A binder at this site has to satisfy a surface that is partly greasy and partly polar. The target, a thioredoxin family protein from Gammaproteobacteria, offers loops and the edges of helices, where a tryptophan, a proline and aliphatic side chains lie among exposed backbone groups and charged residues. Covering the nonpolar parts frees water, but any polar group buried along with them needs a new hydrogen-bond partner.

The target sequence is: MKKTDSQRSHLQGATVEQTVSQPLKLIWFSAQWCGPCQHMAPIVEATADKYRNQIHTIKVDVNADPKLADDFQIRGIPTLVLMQDGAVIDRQVGATSQAELSQWLAQHLSNQQLPDQHLPAQQ

The starting nanobody (VHH) is: QVQLVESGGGLVQAGGSLRLSCAASGFTVGDYDSAWYRQAPGKEREWVAAIMRGGGEIKYADSVKGRFTISRDNAKNTVYLQMNSLKPEDTAVYYCYVLAGRTYWGQGTQVTVSA

Residues are numbered sequentially along each chain, without an antibody numbering scheme. Every structure here is a model of the complex, and every outcome is predicted from such models, with nothing measured. Each mutant carries its swaps on the working design, the best nanobody so far, and is compared with it.

At the start, the nanobody surrounds target Trp33 with Asp33 of CDR1, Tyr37 and Trp47 of the framework, Ala50, Met52 and Lys59 of CDR2, and Tyr97 of CDR3. CDR2 also reaches target Gly35 and Pro36, while CDR3 runs along target Asp70 and the loop from Ile74 to Ile77.

D33N/E57P/Y97W is far less likely to bind, by the model. Binder Asp33 and Tyr97 both rest against target Trp33, with Asp33 also hydrogen-bonding to the backbone of target Ile77, and binder Glu57 lies on target Gly35 and Pro36. The mutant removes two charges, restricts the CDR2 backbone and enlarges a ring. It has no reliable placement on the target, and the blame cannot be divided.

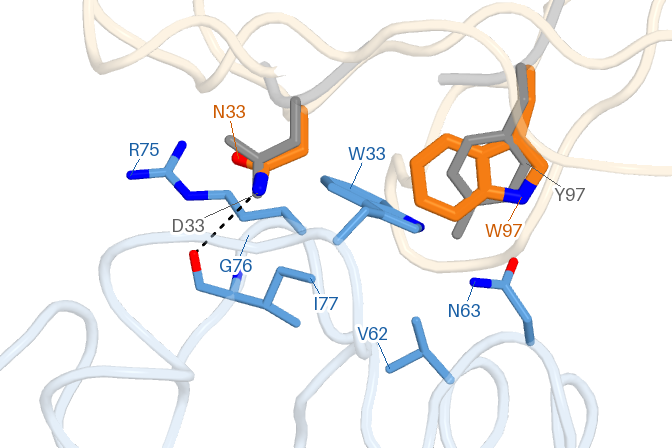
D33N and Y97W near target Trp33, Asn63 and Ile77, with old side chains in gray, new ones in orange and target residues in blue. In every panel, a dashed line is a polar contact in that particular model; some don't hold up in repeat predictions, and the text doesn't count them.

A50F/L99D/R102T is predicted to weaken binding greatly. Binder Ala50 fits against target Trp33, Leu99 covers target Ile74, Gly76 and Ile77, and Arg102 only grazes target Asp70 and Ile74. The model cannot place the mutant with confidence. A carboxylate on a nonpolar patch is a plausible cause, as is a phenyl ring where a methyl group sits.

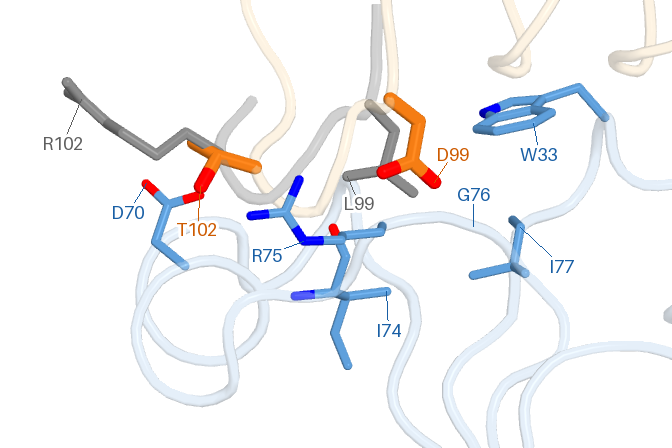
R102T and L99D, laid onto the earlier design's pose, with target Asp70, Ile74 and Ile77.

With R53W/E57T/G101N, the complex is predicted to be strongly destabilized. Binder Arg53 touches target Gly76 and bonds to the backbone of Ile77, and binder Gly101 makes a backbone-to-backbone hydrogen bond with target Ile74. These swaps disturb both holds on that loop while shortening binder residue 57, and no dependable pose remains to show which matters most.

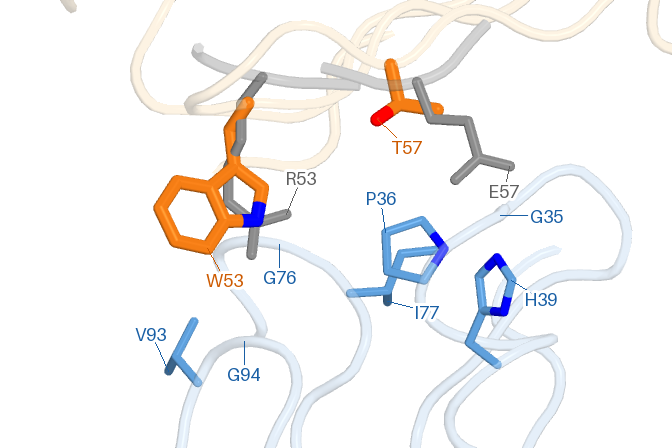
R53W and E57T with target Gly35, Pro36, Gly76 and Ile77.

For A50I/R53L/T103H, the model makes binding much less likely. Isoleucine may crowd target Trp33, leucine lacks the hydrogen-bonding groups of arginine, and histidine replaces binder Thr103, which bonds to target Asp70. The mutant's position is uncertain, so these remain suspicions.

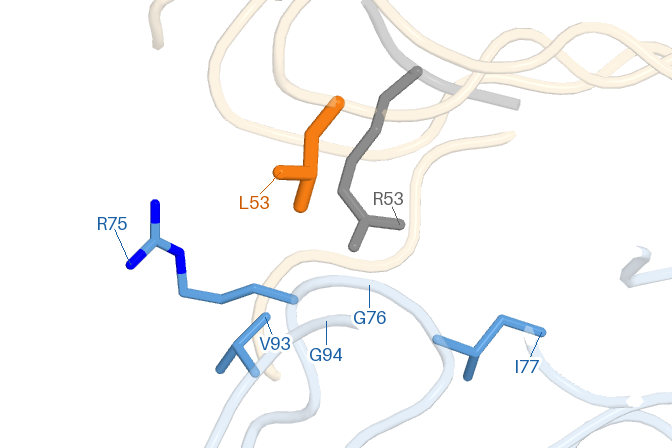
R53L beside target Arg75, Gly76 and Ile77.

A50W/E57I/K59L brings a large predicted loss of binding. It makes CDR2 much greasier and removes binder Lys59, which lies against target Trp33 and bonds to target Gln38 and the backbone of Gln32. No convincing complex forms. Every larger residue tried at binder position 50 has fared badly, though always alongside other swaps.

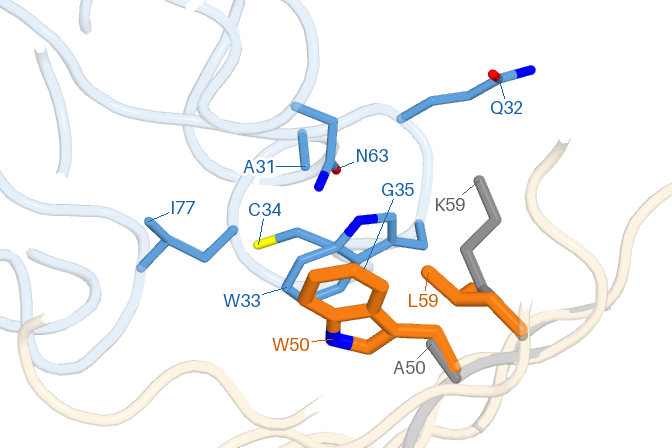
K59L and A50W, laid onto the earlier design's pose, around target Gln32 and Trp33.

L99F alone is predicted to destabilize the complex severely. Binder Leu99 sits on target Ile74, Gly76 and Ile77, and phenylalanine finds no settled arrangement in its place. Both are nonpolar, so the inference is that the larger, flatter side chain fits poorly in these surroundings.

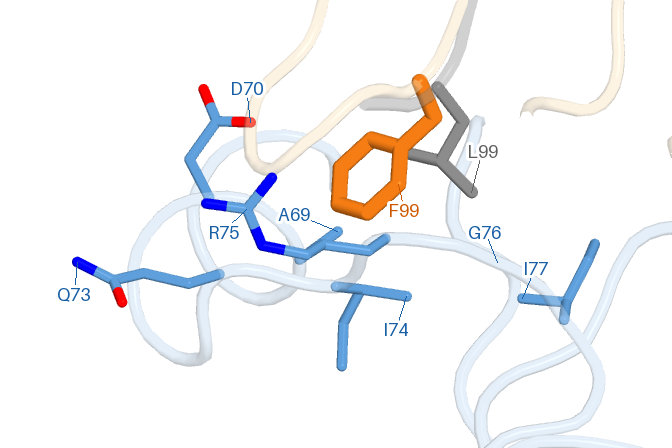
L99F, laid onto the earlier design's pose, beside target Ile74, Gly76 and Ile77.

K59L on its own is less likely to bind, by the model. Leucine could still cover some of target Trp33, but its side chain cannot replace the hydrogen bonds from lysine to target Gln32 and Gln38. The pose becomes uncertain, suggesting that this edge of the site needs a polar partner.

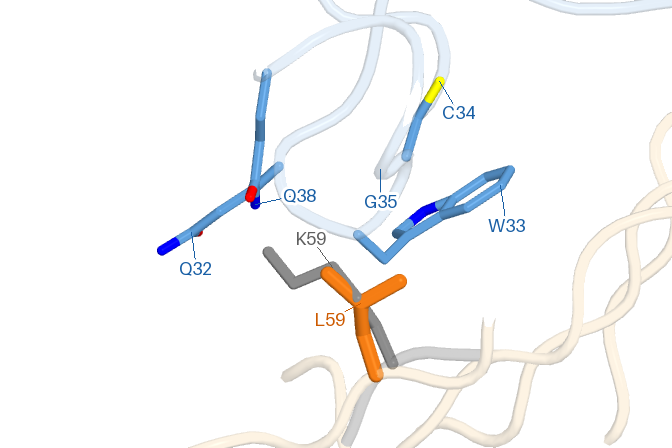
K59L with target Gln32, Trp33 and Gln38.

D33G sharply weakens predicted binding. Binder Asp33 links two parts of the site, touching target Trp33 and bonding to the backbone of target Ile77. Glycine removes that side chain and may loosen CDR1, either of which could explain why the model no longer settles on a pose.

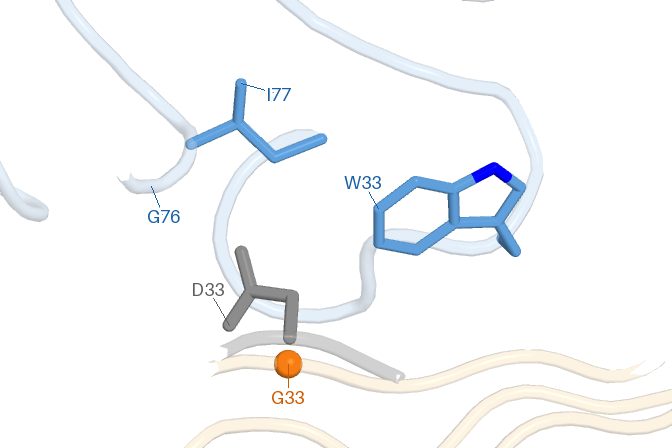
D33G, laid onto the earlier design's pose, with target Trp33, Gly76 and Ile77.

R102K is predicted to stabilize the complex, and it becomes the working design. Where binder Arg102 only brushes target Asp70 and Ile74, lysine rests against Asp70. It keeps a positive charge near that acid, and its slimmer tip may fit more easily, although the modelled contact is packing rather than a salt bridge.

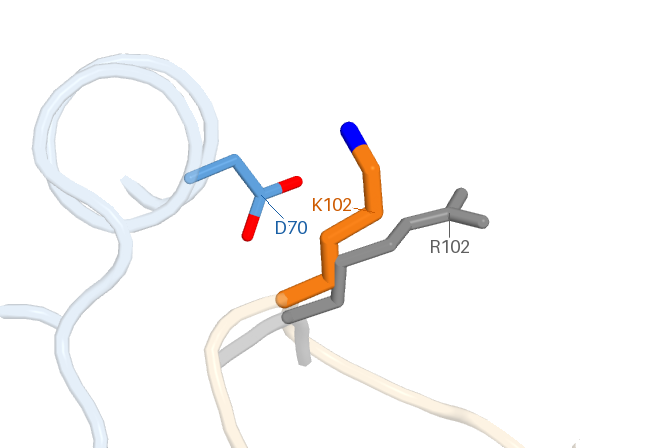
R102K beside target Asp70.

Y32I/K59R/G101R, made on this new background, is much less likely to bind in the model. Binder Tyr32 leans on target Arg75, Lys59 touches target Trp33 and bonds to Gln38, and Gly101 pairs with the backbone of target Ile74. The mutant has no trustworthy pose. Arginine at 101 adds bulk and positive charge near target Arg75, but the other swaps may contribute too.

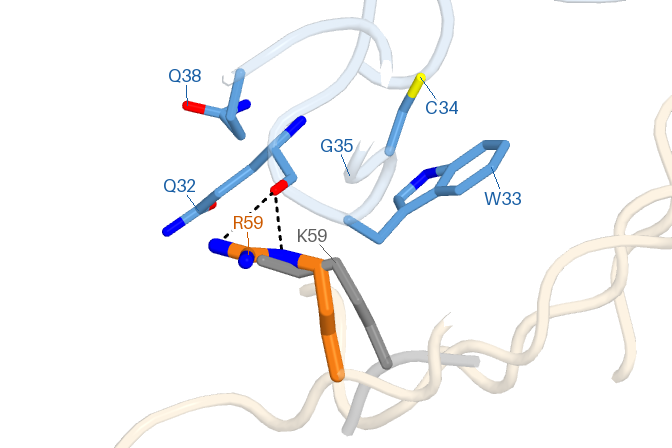
K59R with target Gln32, Trp33 and Gln38.

Y32S/M52W/Y97H is predicted to leave the complex far less stable. Binder Met52 spans target Trp33, Cys34, Pro36 and Ile77, an uneven surface that a flexible chain may follow better than a rigid indole. The tyrosine contacts with target Arg75 and Trp33 are altered at the same time, and without a credible pose the effects cannot be separated.

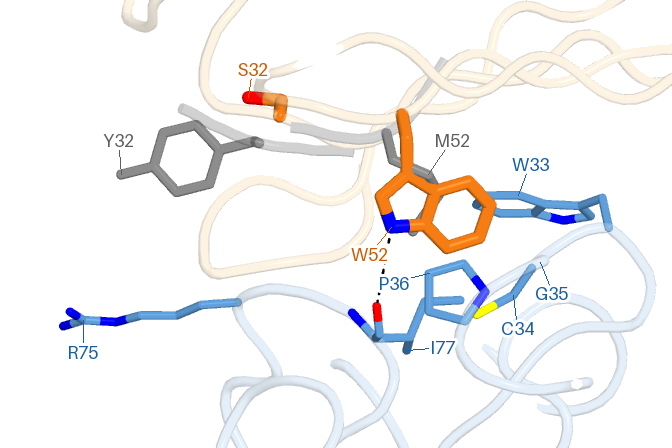
M52W and Y32S with target Trp33, Cys34, Pro36, Arg75 and Ile77.

L99F, now with Lys102 present, is predicted to weaken binding drastically. The leucine contacts with target Ile74, Gly76 and Ile77 again give way to an unresolved complex, so the lysine evidently does not help accommodate the ring.

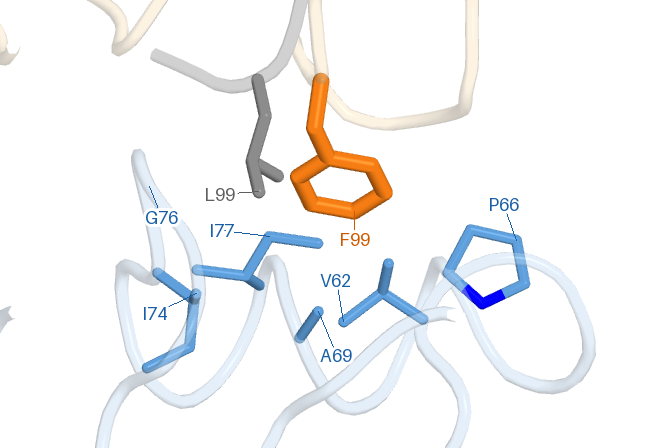
L99F with target Val62, Ile74, Gly76 and Ile77.

K59S/A100N/T103N is predicted to strengthen binding, and all three swaps are carried forward. Binder Ser59 gives up the lysine's packing on target Trp33 and its bond to Gln38, and instead bonds to the Trp33 backbone. Binder Asn100 bonds to target Arg75, which alanine hardly reaches. Binder Asn103 keeps the backbone bond to target Asp70, and trades threonine's other Asp70 bond and its contact with target Pro66 for bonds to target Asn63 and the backbone of Val62. Small polar side chains appear to suit these exposed partners, but the gain belongs to the set as a whole.

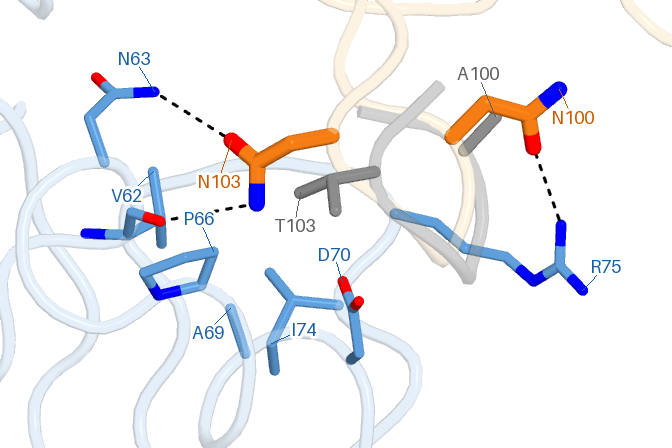
T103N and A100N with target Val62, Asn63, Asp70 and Arg75.

G101T makes binding far less likely, by the model. Binder Gly101 meets target Ile74 backbone to backbone, and the threonine mutant cannot be placed reliably. A branched side chain may block this close approach or disfavor the turn in CDR3. A need for glycine would also fit the earlier mutants carrying asparagine or arginine here.

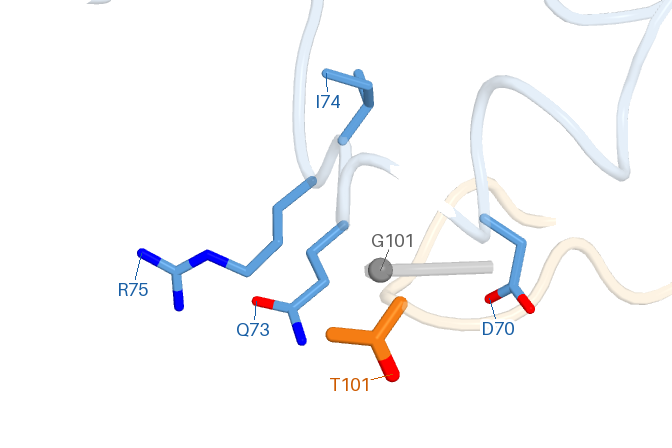
G101T near target Asp70, Gln73, Ile74 and Arg75.

For Y97D, the prediction is a heavily destabilized complex. In the working design, binder Tyr97 lies against target Trp33 and bonds to target Asn63. Aspartate has neither the ring nor the reach, and it puts a charge beside the indole, which probably explains the loss of a defined pose.

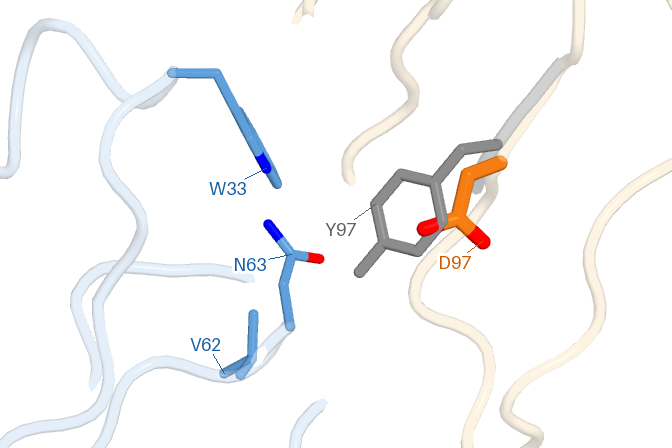
Y97D with target Trp33, Val62 and Asn63.

E57Q is predicted to weaken binding. Binder Glu57 covers target Gly35 and Pro36 and, in the working design, hydrogen-bonds to target His39. Glutamine keeps only the Gly35 contact, and binder Met52 also loses touch with Pro36. Since the two side chains are nearly the same size, the carboxylate seems to be what holds this part of CDR2 in place.

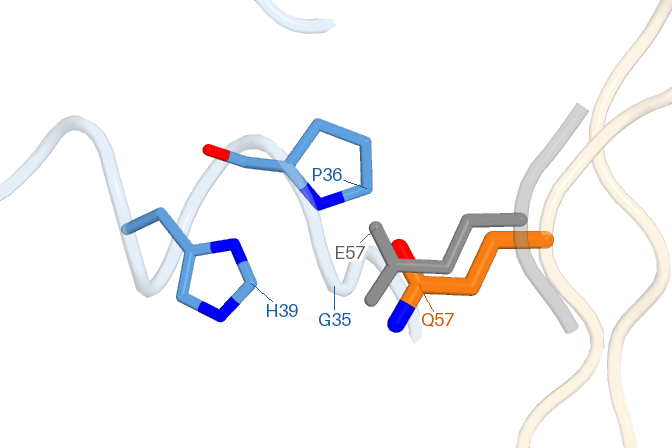
E57Q with target Gly35, Pro36 and His39.

With E57G, predicted binding weakens greatly. Glycine makes no lasting contact with the target, so the packing on target Gly35 and Pro36 disappears along with the His39 bond. The larger penalty suggests that the body of the side chain contributes as well as its tip.

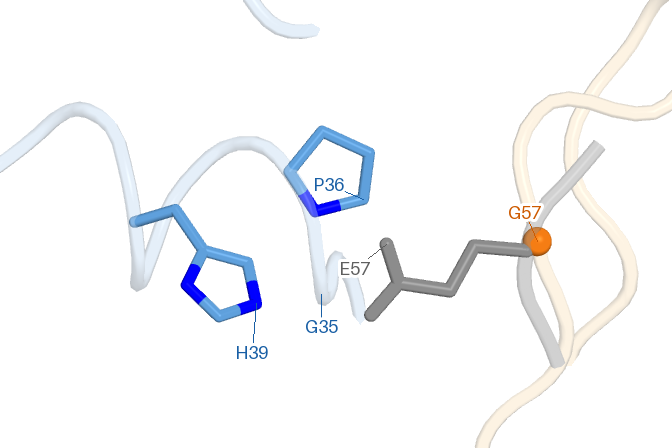
E57G with target Gly35, Pro36 and His39.

L99F, on the design that now includes Ser59, Asn100 and Asn103, is more likely to bind, by the model, and is kept. The phenyl ring retains target Gly76 and Ile77, leaves Ile74, and reaches target Trp33 and Val62. Its neighbors adjust: binder Tyr97 gains a hydrogen bond to target Trp33 as binder Tyr37 loses one, binder Arg53 leaves target Gly76 and bonds to the Arg75 backbone, and binder Asp33 loses its bond to target Ile77. This same swap fares very badly on both earlier backgrounds. The intervening three swaps presumably let the ring settle differently, although the contacts do not show which is responsible.

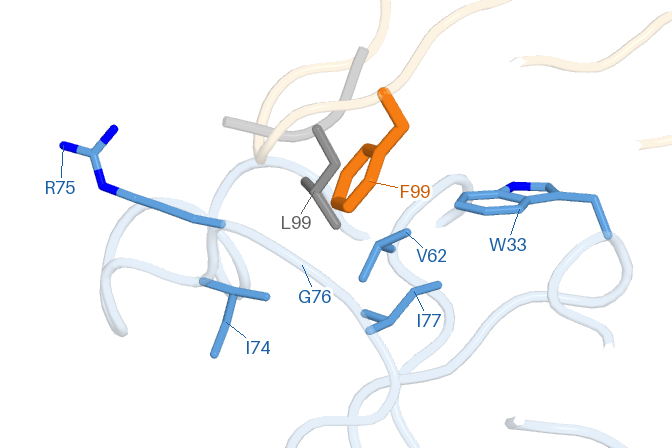
L99F with target Trp33, Val62, Ile74, Gly76 and Ile77.

E57L is predicted to destabilize the complex substantially. Binder Leu57 still touches target Pro36, but loses Gly35 and the hydrogen bond to His39. As with glutamine and glycine, the substitute appears unable to supply glutamate's combination of reach and charge.

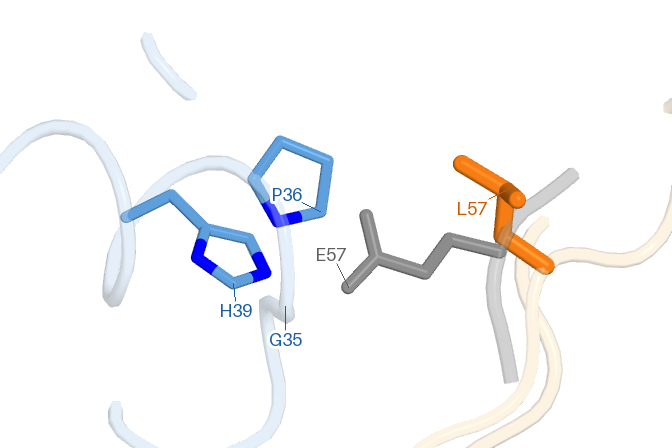
E57L with target Gly35, Pro36 and His39.

The best design overall carries K59S/L99F/A100N/R102K/T103N. It is far more likely to bind than the starting nanobody, by the model, and its interface is predicted with confidence.

Its sequence is: QVQLVESGGGLVQAGGSLRLSCAASGFTVGDYDSAWYRQAPGKEREWVAAIMRGGGEISYADSVKGRFTISRDNAKNTVYLQMNSLKPEDTAVYYCYVFNGKNYWGQGTQVTVSA

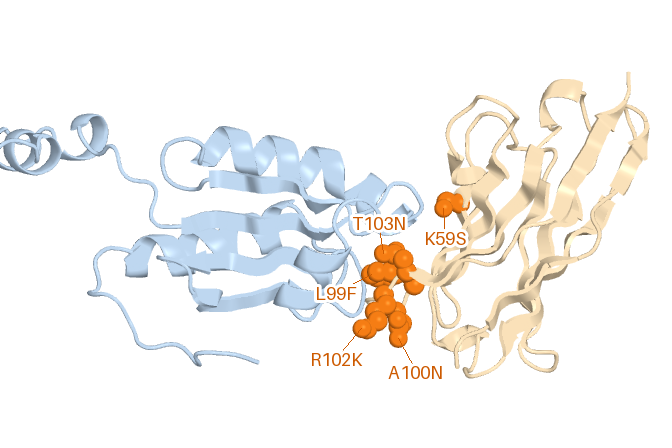
The whole final complex, with the target in pale blue, the binder in pale orange and side chains that differ from the start as orange spheres.

The predictions favor a binder that encloses target Trp33. Binder Tyr37, Trp47, Tyr97 and Phe99 supply aromatic surfaces, with Asp33, Ala50 and Met52 completing the enclosure. Position 97 does best with tyrosine, which both packs on the indole and bonds to target Trp33 and Asn63. Position 99 suits a nonpolar side chain over target Gly76 and Ile77, with phenylalanine preferred only once Ser59, Asn100 and Asn103 are present.

Around this core, the models favor specific polar partners: binder Glu57 for target His39, Ser59 for the target Trp33 backbone, Arg53 for the target Arg75 backbone, and Asn103 for target Val62 and Asn63. Binder Asn100 and Lys102 arrive in favorable mutants, but are not among the main contacts of the final model.

The predictions argue against replacing binder Glu57, stripping Asp33 to glycine, putting leucine at 59, placing an acid at 97 or adding a side chain at Gly101. Extra bulk at 50 or 52, an acid at 99 and the loss of Arg53 also look unfavorable, though that evidence comes only from combined swaps. A poorly scoring nonpolar swap can be worth revisiting once its neighbors change.